# Fitting a nanobody to a DUF317 domain-containing protein

How can one binder satisfy acidic side chains, exposed backbone and greasy patches all at once? This site on a DUF317 domain-containing protein presents all three, and polar groups that give up water on binding need new partners in return.

Target sequence: MNQCTAVALLPPPAYAVALADPGQSPEAGHVLCELGEGHAEDHAAMLWDQDGWPGSAVWVRWDAGDARLAPLPWCSVLDPRDADAACGLFAGHPAAHDWEVVDPTGAAITEELARLHPHLFR

Starting nanobody: QVQLVESGGGLVQPGGSLRLSCAASRSIISRFEVGWYRQAPGKERESVASHAPGMPPKYADSVKGRFTISRDNAKNTVYLQMNSLKPEDTAVYYCTTKKEFFPPRSWGQGTQVTVSS

Here is the predicted structure of the unmutated complex.
Amino acid sequence: MNQCTAVALLPPPAYAVALADPGQSPEAGHVLCELGEGHAEDHAAMLWDQDGWPGSAVWVRWDAGDARLAPLPWCSVLDPRDADAACGLFAGHPAAHDWEVVDPTGAAITEELARLHPHLFR
Amino acid sequence: QVQLVESGGGLVQPGGSLRLSCAASRSIISRFEVGWYRQAPGKERESVASHAPGMPPKYADSVKGRFTISRDNAKNTVYLQMNSLKPEDTAVYYCTTKKEFFPPRSWGQGTQVTVSS
């Protein structure tokens, strides 16, 4: 399943702004929605893992207008290829589990680089 | 919580080779930049190698041509092949994931690499 193509721009983190040299402007970050395509729910991208029970991460969630931060519990479904790993999305996420989601552009670039420079991918 | 477990370290003679493994407890390595870091006693932790999906790998100058990072997404594992090891490569090696602006948030126990005659 292809990855959703929605993108959000995020302001640079406060520490990056604080460390910028005078006259430099830290660039806004961008995130790509990490869900599989075809979902009706808000878009989502994981920003950082968060300690605590029951185990969660901070996600950015957005639609056409606004973005917000949301701590969400981890999905508990196990990867059928590796029973020691669980899905890397949030609990109750829409669409496919993350092992079934493919970024077709990133995959094409990786395939071409592996063909041209196989030693970089061993 | 995402756990990353390093393994494959050991004692090796100069010029030897080791292959480190970093296994993830979540199926995340296809989406995130993964990096190998090392810390020798009394020194700050330093970046050794990193790889972001869709990009060529990056290496510290001190390890270029000797170390190779790779991934196996089906096993949720990242590898570091270390060849032509030198005594200055002696350190605890850690792996972590990161997303662009956000530095690594947590470190595992690491795996000890000791290069000594």
């Amino acid at each position: 399943m292809n990855q959703c193509t929605a993108v959000a721009l995020l302001p640079p983190p406060a520490y990056a702004v604080a460390l910028a040299d005078p006259g430099q402007s830290p660039e806004a970050g961008h995130v790509l929605c990490e869900l599989g395509e075809g979902h009706a729910e808000d878009h989502a991208a994981m920003l950082w893992d968060q300690d605590g029970w029951p185990g969660s991460a901070v996600w950015v969630r957005w639609d056409a207008g606004d973005a917000r931060l949301a701590p969400l519990p981890w999905c508990s479904v196990l990867d059928p290829r590796d029973a020691d790993a669980a899905c890397g999305l949030f609990a109750g996420h829409p669409a496919a589990h993350d092992w079934e989601v493919v970024d077709p552009t990133g995959a094409a670039i990786t395939e071409e680089l592996a063909r041209l420079h196989p030693h970089l991918f061993r | 919580q995402v756990q990353l477990v390093e393994s494959g370290g050991g004692l090796v003679q100069p010029g030897g080779s080791l292959r480190l493994s970093c296994a993830a407890s979540r199926s995340i390595i296809s989406r995130f930049e993964v990096g190998w870091y090392r810390q020798a006693p009394g020194k700050e932790r330093e970046s050794v190698a990193s790889h972001a999906p869709g990009m060529p790998p990056k290496y510290a100058d001190s390890v270029k041509g000797r170390f190779t990072i790779s991934r196996d997404n089906a096993k949720n594992t990242v590898y570091l092949q270390m060849n032509s090891l030198k005594p200055e490569d002696t350190a605890v090696y850690y792996c972590t994931t990161k997303k662009e602006f956000f530095p690594p948030r947590s470190w595992g126990q690491g795996t000890q690499v000791t290069v000594s005659s």

Every structure and outcome here comes from computation, with no experimental check. Numbering runs sequentially along each chain, without an antibody scheme. All mutations are in the binder, and each variant is built on and compared with the incumbent, the best design so far.

## The CDR1 and CDR3 contacts

Which direction does binding move with R26I?

Prediction: Steeply downward. In CDR1, R26 rests against target W74, A86 and G88 and hydrogen-bonds to the backbone of target C75 and C87. Isoleucine is shorter and has no side-chain donors, which may be why the variant finds no convincing way to dock.

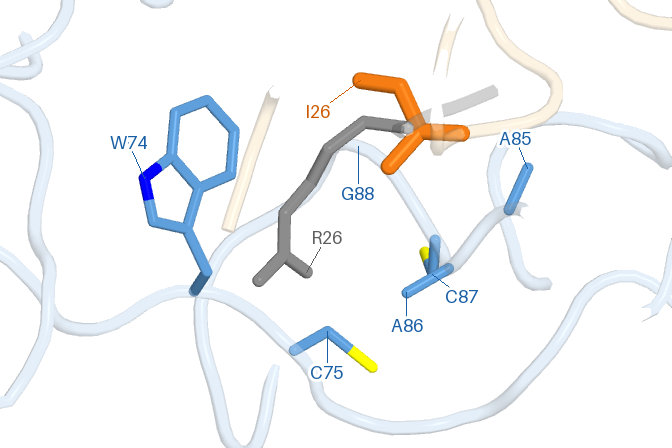
R26I is laid onto the incumbent's pose, old side chain gray and new orange, with target residues including W74, C75 and C87 in blue. Only one of the repeated predictions is pictured each time, with dashes for its possible hydrogen bonds; only those that persist from model to model count as bonds in the text.

How does F101W look for binding?

Prediction: Unremarkable, with binding about unchanged. F101 in CDR3 lies against target P13, A28 and G29. Tryptophan adds target L10 and P12 and trades a hydrogen bond with target Y15 for one to the backbone of target E27. The larger ring fits without an evident advantage.

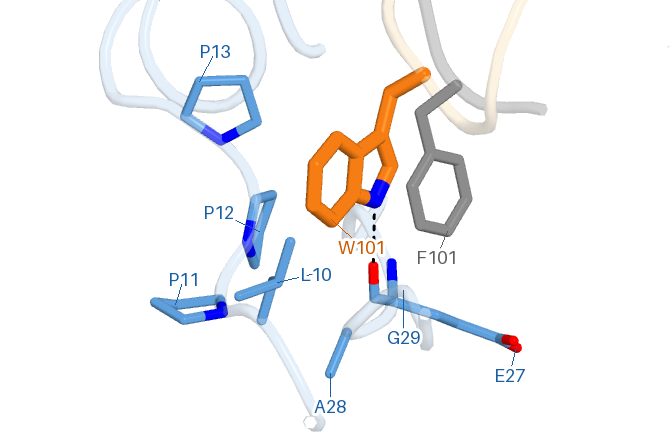
F101W is shown with target L10, P12, P13, E27, A28 and G29.

Would R31Q/K99Q hurt how this binder sticks to the target?

Prediction: Yes, badly. R31 in CDR1 and K99 in CDR3 both form salt bridges with target E34, and R31 also pairs with target D98. With two neutral glutamines, no reliable complex emerges. Lost charge pairing is a likely cause, though the two mutations cannot be judged separately.

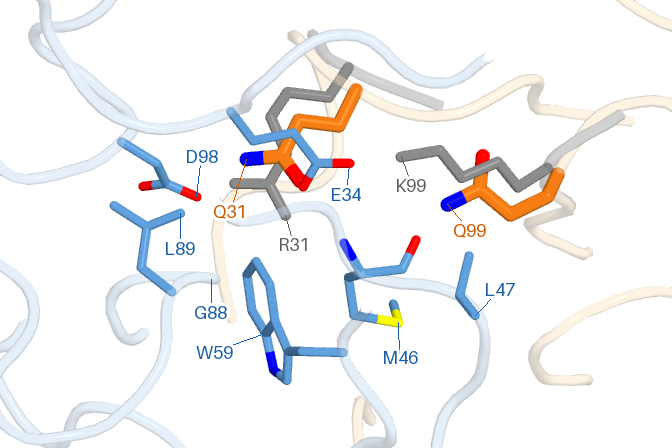
R31Q/K99Q is laid onto the incumbent's pose near target E34, M46, G88 and D98.

Which direction does binding move with F102L?

Prediction: Upward. At this CDR3 position, leucine meets the same target residues as phenylalanine, L47 and W48. Neighboring F101 shifts from target A28 to V31, and binder G54 loses a hydrogen bond to target T110. A smaller hydrophobe may let the loop settle better, though the contacts do not establish this. F102L enters the incumbent.

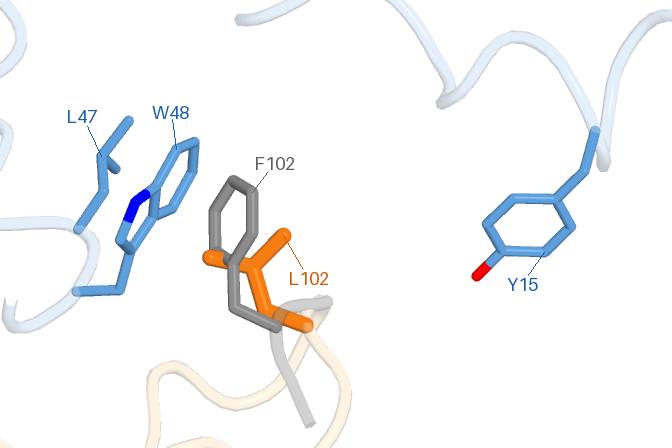
F102L is shown with target Y15, L47 and W48.

## CDR1 along the target's loops

How does S27H look for binding?

Prediction: Much the same as before. S27 touches target D98 and makes a backbone-to-backbone hydrogen bond with target A86. Histidine keeps both, bonds to target D79 and reaches target A85 and W99. Losses elsewhere, including binder N73's bond to target R81, may cancel these gains.

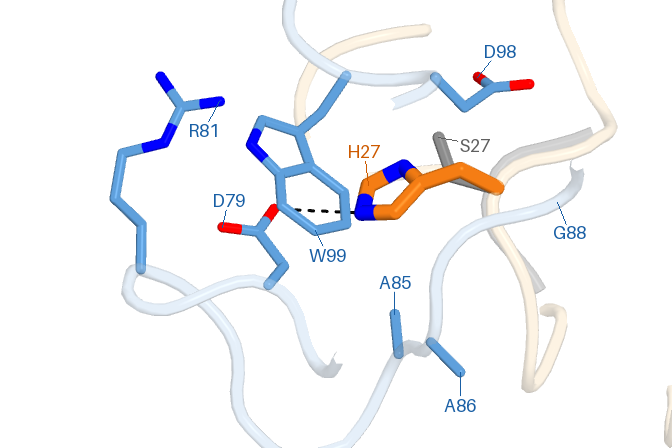
S27H is shown with target D79, A85, A86, D98 and W99.

Would R26L hurt the binder's grip?

Prediction: Yes, severely, leaving no trustworthy pose. Like isoleucine, leucine offers a greasy surface but cannot replace arginine's hydrogen bonds to the backbone of target C75 and C87. Moving the side chain's branch point does not appear to help.

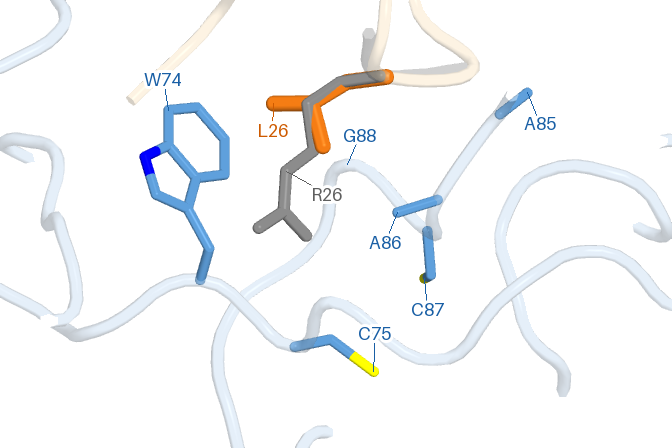
R26L is shown with target W74, C75, A86, C87 and G88.

Which direction does binding move with S27T?

Prediction: Sharply downward, with no dependable docking. Threonine keeps serine's hydroxyl and adds only a methyl group. Since the larger histidine fits, size alone is an unlikely cause. Branching next to the backbone may instead disturb the hydrogen bond to target A86.

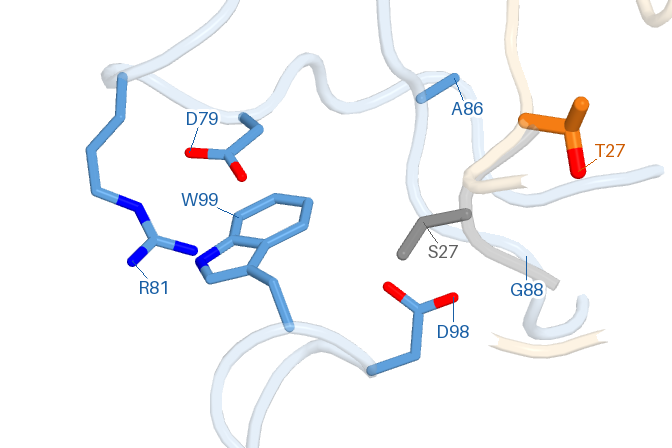
S27T is shown with target D79, R81, A86 and D98.

## The nonpolar patches and their polar edges

How does F32L/F101W look for binding?

Prediction: Unremarkable, with little change. In CDR1, leucine preserves F32's contact with target M46. W101 retains target L10, G29 and V31, adds P13 and bonds to the backbone of target H30. Both positions stay hydrophobic, which may explain the tolerance. Neither mutation is kept.

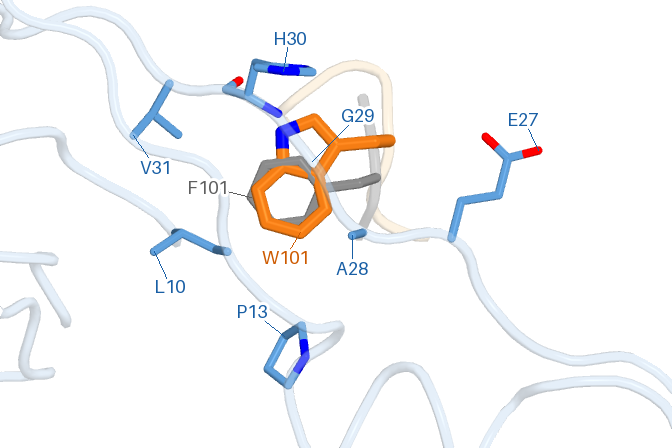
F101W, from F32L/F101W, is shown with target L10, P13, G29, H30 and V31.

Would R105W hurt how the binder sticks?

Prediction: No, it likely has no real effect. R105 in CDR3 leans on target W48. Tryptophan does too and spreads onto target M46 and D49, while binder Q1 loses D49. A broad side chain seems to serve here with or without a charge.

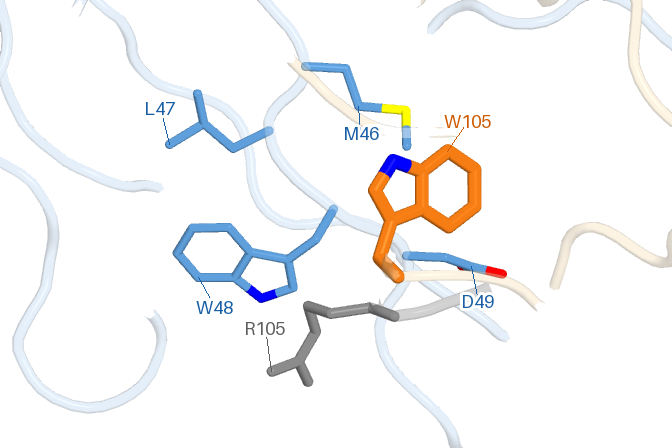
R105W is shown with target M46, L47, W48 and D49.

Which direction does binding move with G54F/F101W?

Prediction: Upward. G54 in CDR2 only grazes target I109, whereas phenylalanine settles against target D103 and G106, at the start of a helix. W101 covers target L10, P13 and G29, and binder P56 gains target F121. Added buried surface plausibly helps. F101W has been neutral so far, but G54F is not tested alone, so the credit belongs to the pair. Both join F102L in the incumbent.

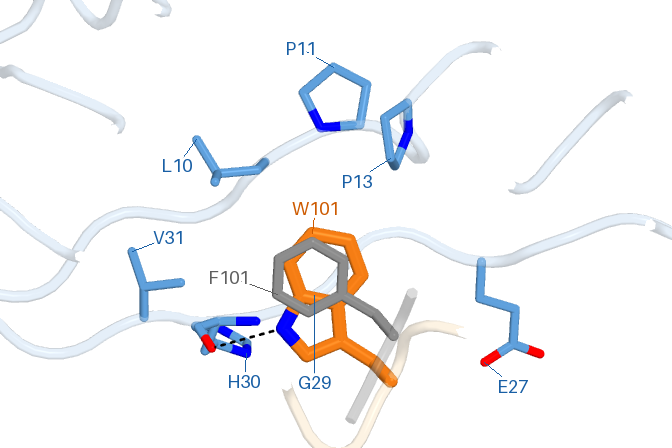
F101W, from G54F/F101W, is shown with target L10, P13, G29 and V31.

How does R26V/S27N look for binding?

Prediction: Poor; binding deteriorates. Valine still touches target W74 and A86 but gives up R26's bonds to target C75 and C87. Asparagine keeps the backbone bond to target A86 and hydrogen-bonds to target D79 and D98 in place of R81. A pose therefore survives without R26. Its missing bonds may explain the decline, but neither mutation is isolated.

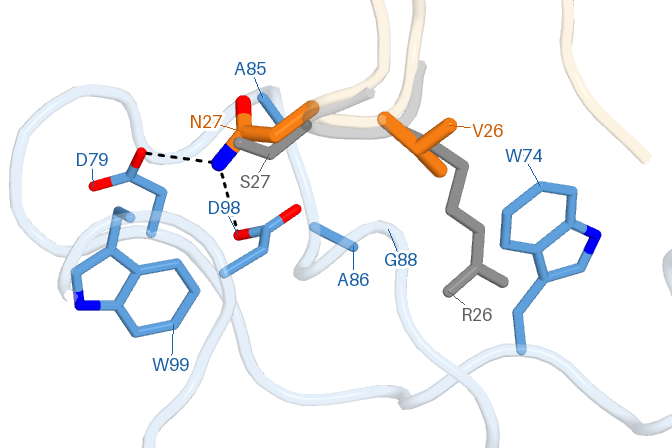
R26V/S27N is shown with target W74, D79, A86 and D98.

## The faces opposite CDR2, CDR1 and CDR3

Would M55Y hurt the binder's hold on the target?

Prediction: No, it should actually help. M55 in CDR2 only brushes target F121, and tyrosine only brushes target L113, so direct contact does not explain the gain. The loop may be rearranging, since binder H51 takes over target L120 and F121 from binder P56. Binder R19 also nears target R122, a potentially repulsive pairing. M55Y is carried forward.

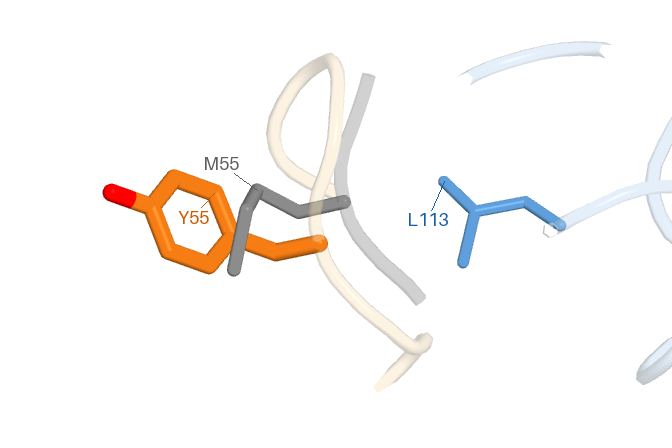
M55Y is shown with target L113.

Which direction does binding move with F32M?

Prediction: Downward. Methionine still meets target M46, but binder H51 loses target L120 and F121. A flexible chain may brace the surrounding loops less well than a ring or the branched leucine seen earlier.

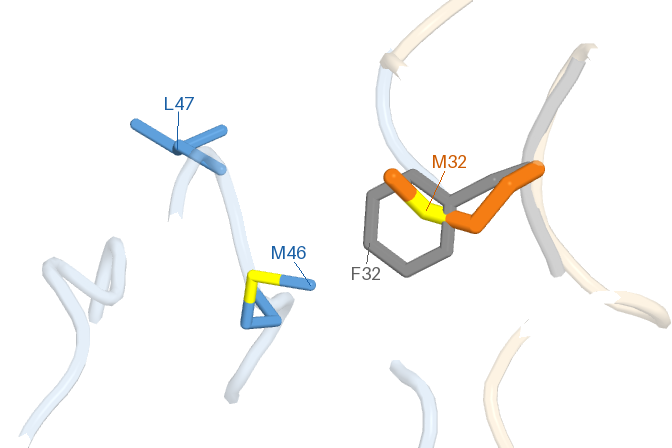
F32M is shown with target M46 and L47.

How does R31M/R105K look for binding?

Prediction: Very poor, with no credible complex. Methionine cannot reproduce R31's salt bridge to target E34 or its bond to the backbone of target G88. Lysine keeps R105's charge but offers target Y15 and W48 less flat surface. Either change could contribute, although this is the second steep decline involving R31.

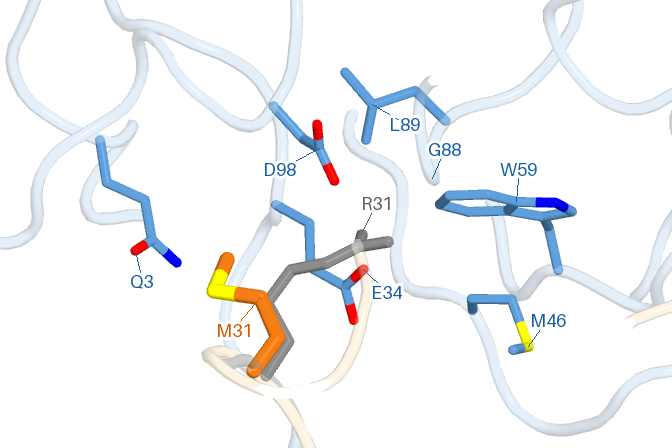
R31M, from R31M/R105K, is shown with target E34, M46, G88 and D98.

Would I28H/W101T hurt how this binder sticks?

Prediction: Yes, greatly, and the pose becomes uncertain. I28 in CDR1 sits against target W74 and G88, while W101 covers target L10, A28, G29 and L47. Both replacements are more polar, and threonine is far smaller than tryptophan. Lost hydrophobic contact is a plausible cause, at either position or both.

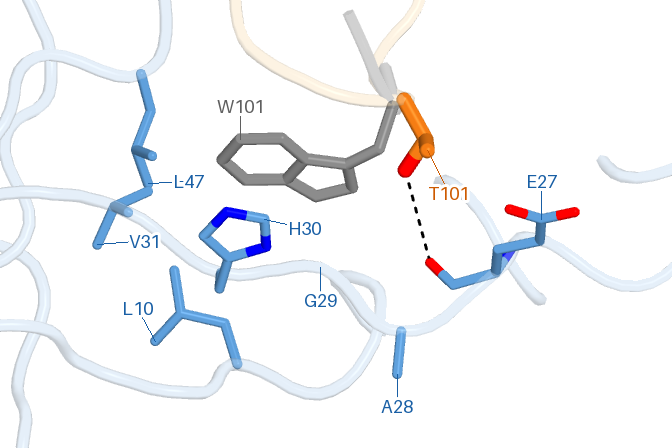
W101T, from I28H/W101T, is shown with target L10, A28, G29 and L47.

Which direction does binding move with F32A?

Prediction: Far downward. Alanine loses F32's contact with target M46 and finds no lasting replacement, and binder H51 again leaves target L120 and F121. A single methyl group probably leaves a gap that larger side chains fill.

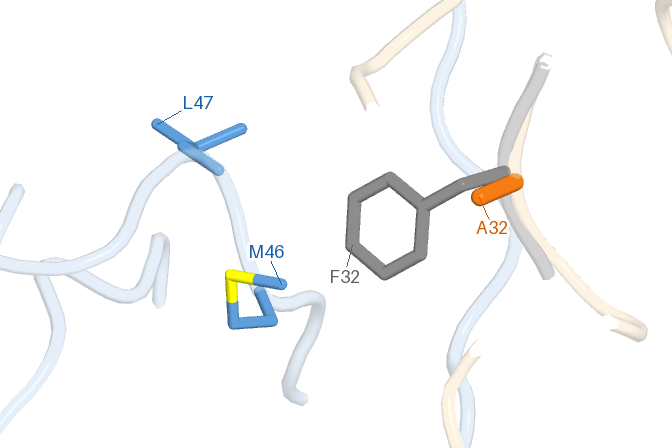
F32A is shown with target M46 and L47.

How does P56V look for binding?

Prediction: Unremarkable; binding holds about level. P56 in CDR2 skims target L113 and H117, while valine presses against both and against target L120 and F121. Binder H51 loses L120 and binder I28 loses target W74, so contact may be redistributed more than gained. The incumbent stands.

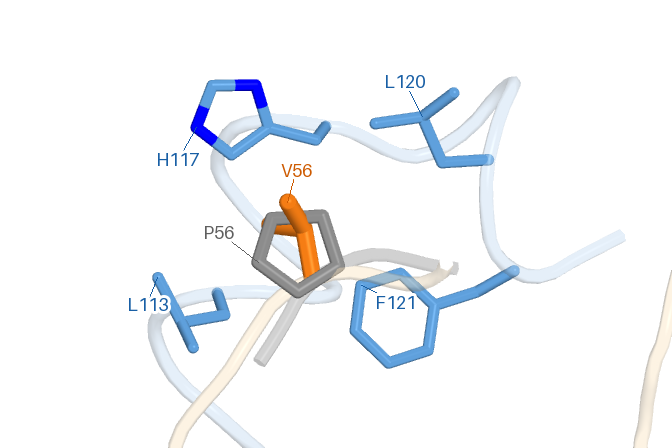
P56V is shown with target L113, H117, L120 and F121.

## The whole interface

The best design carries G54F/M55Y/F101W/F102L. It has a confidently modelled interface and is predicted to bind far better than the starting nanobody.

Final sequence: QVQLVESGGGLVQPGGSLRLSCAASRSIISRFEVGWYRQAPGKERESVASHAPFYPPKYADSVKGRFTISRDNAKNTVYLQMNSLKPEDTAVYYCTTKKEWLPPRSWGQGTQVTVSS

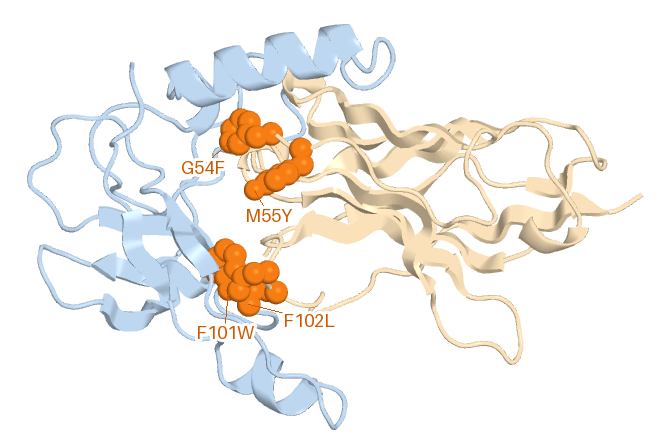
The final complex shows the target in pale blue, the binder in pale orange and the side chains that differ from the start as orange spheres.

The predictions favor keeping the polar core: binder R26 donating hydrogen bonds to the backbone of target C75 and C87, and binder R31 and K99 pairing with target E34, though those two are tested only in double mutants. Binder position 27 suits serine or histidine, with its backbone bonded to target A86.

Around that core, they favor hydrophobic side chains of the right shape. Binder position 32 takes phenylalanine, or perhaps leucine, against target M46. Position 101 takes an aromatic ring near target L10 and G29, and position 102 prefers leucine to phenylalanine beside target W48. In CDR2, the favored combination has F54 against the target's G106–I109 helix and Y55, whose benefit seems indirect. Binder positions 56 and 105 allow some latitude.

The changes to avoid, on these predictions, are aliphatic replacements for R26, threonine at 27, methionine or alanine at 32, neutralizing the binder's partners for target E34, and making binder positions 28 and 101 polar together.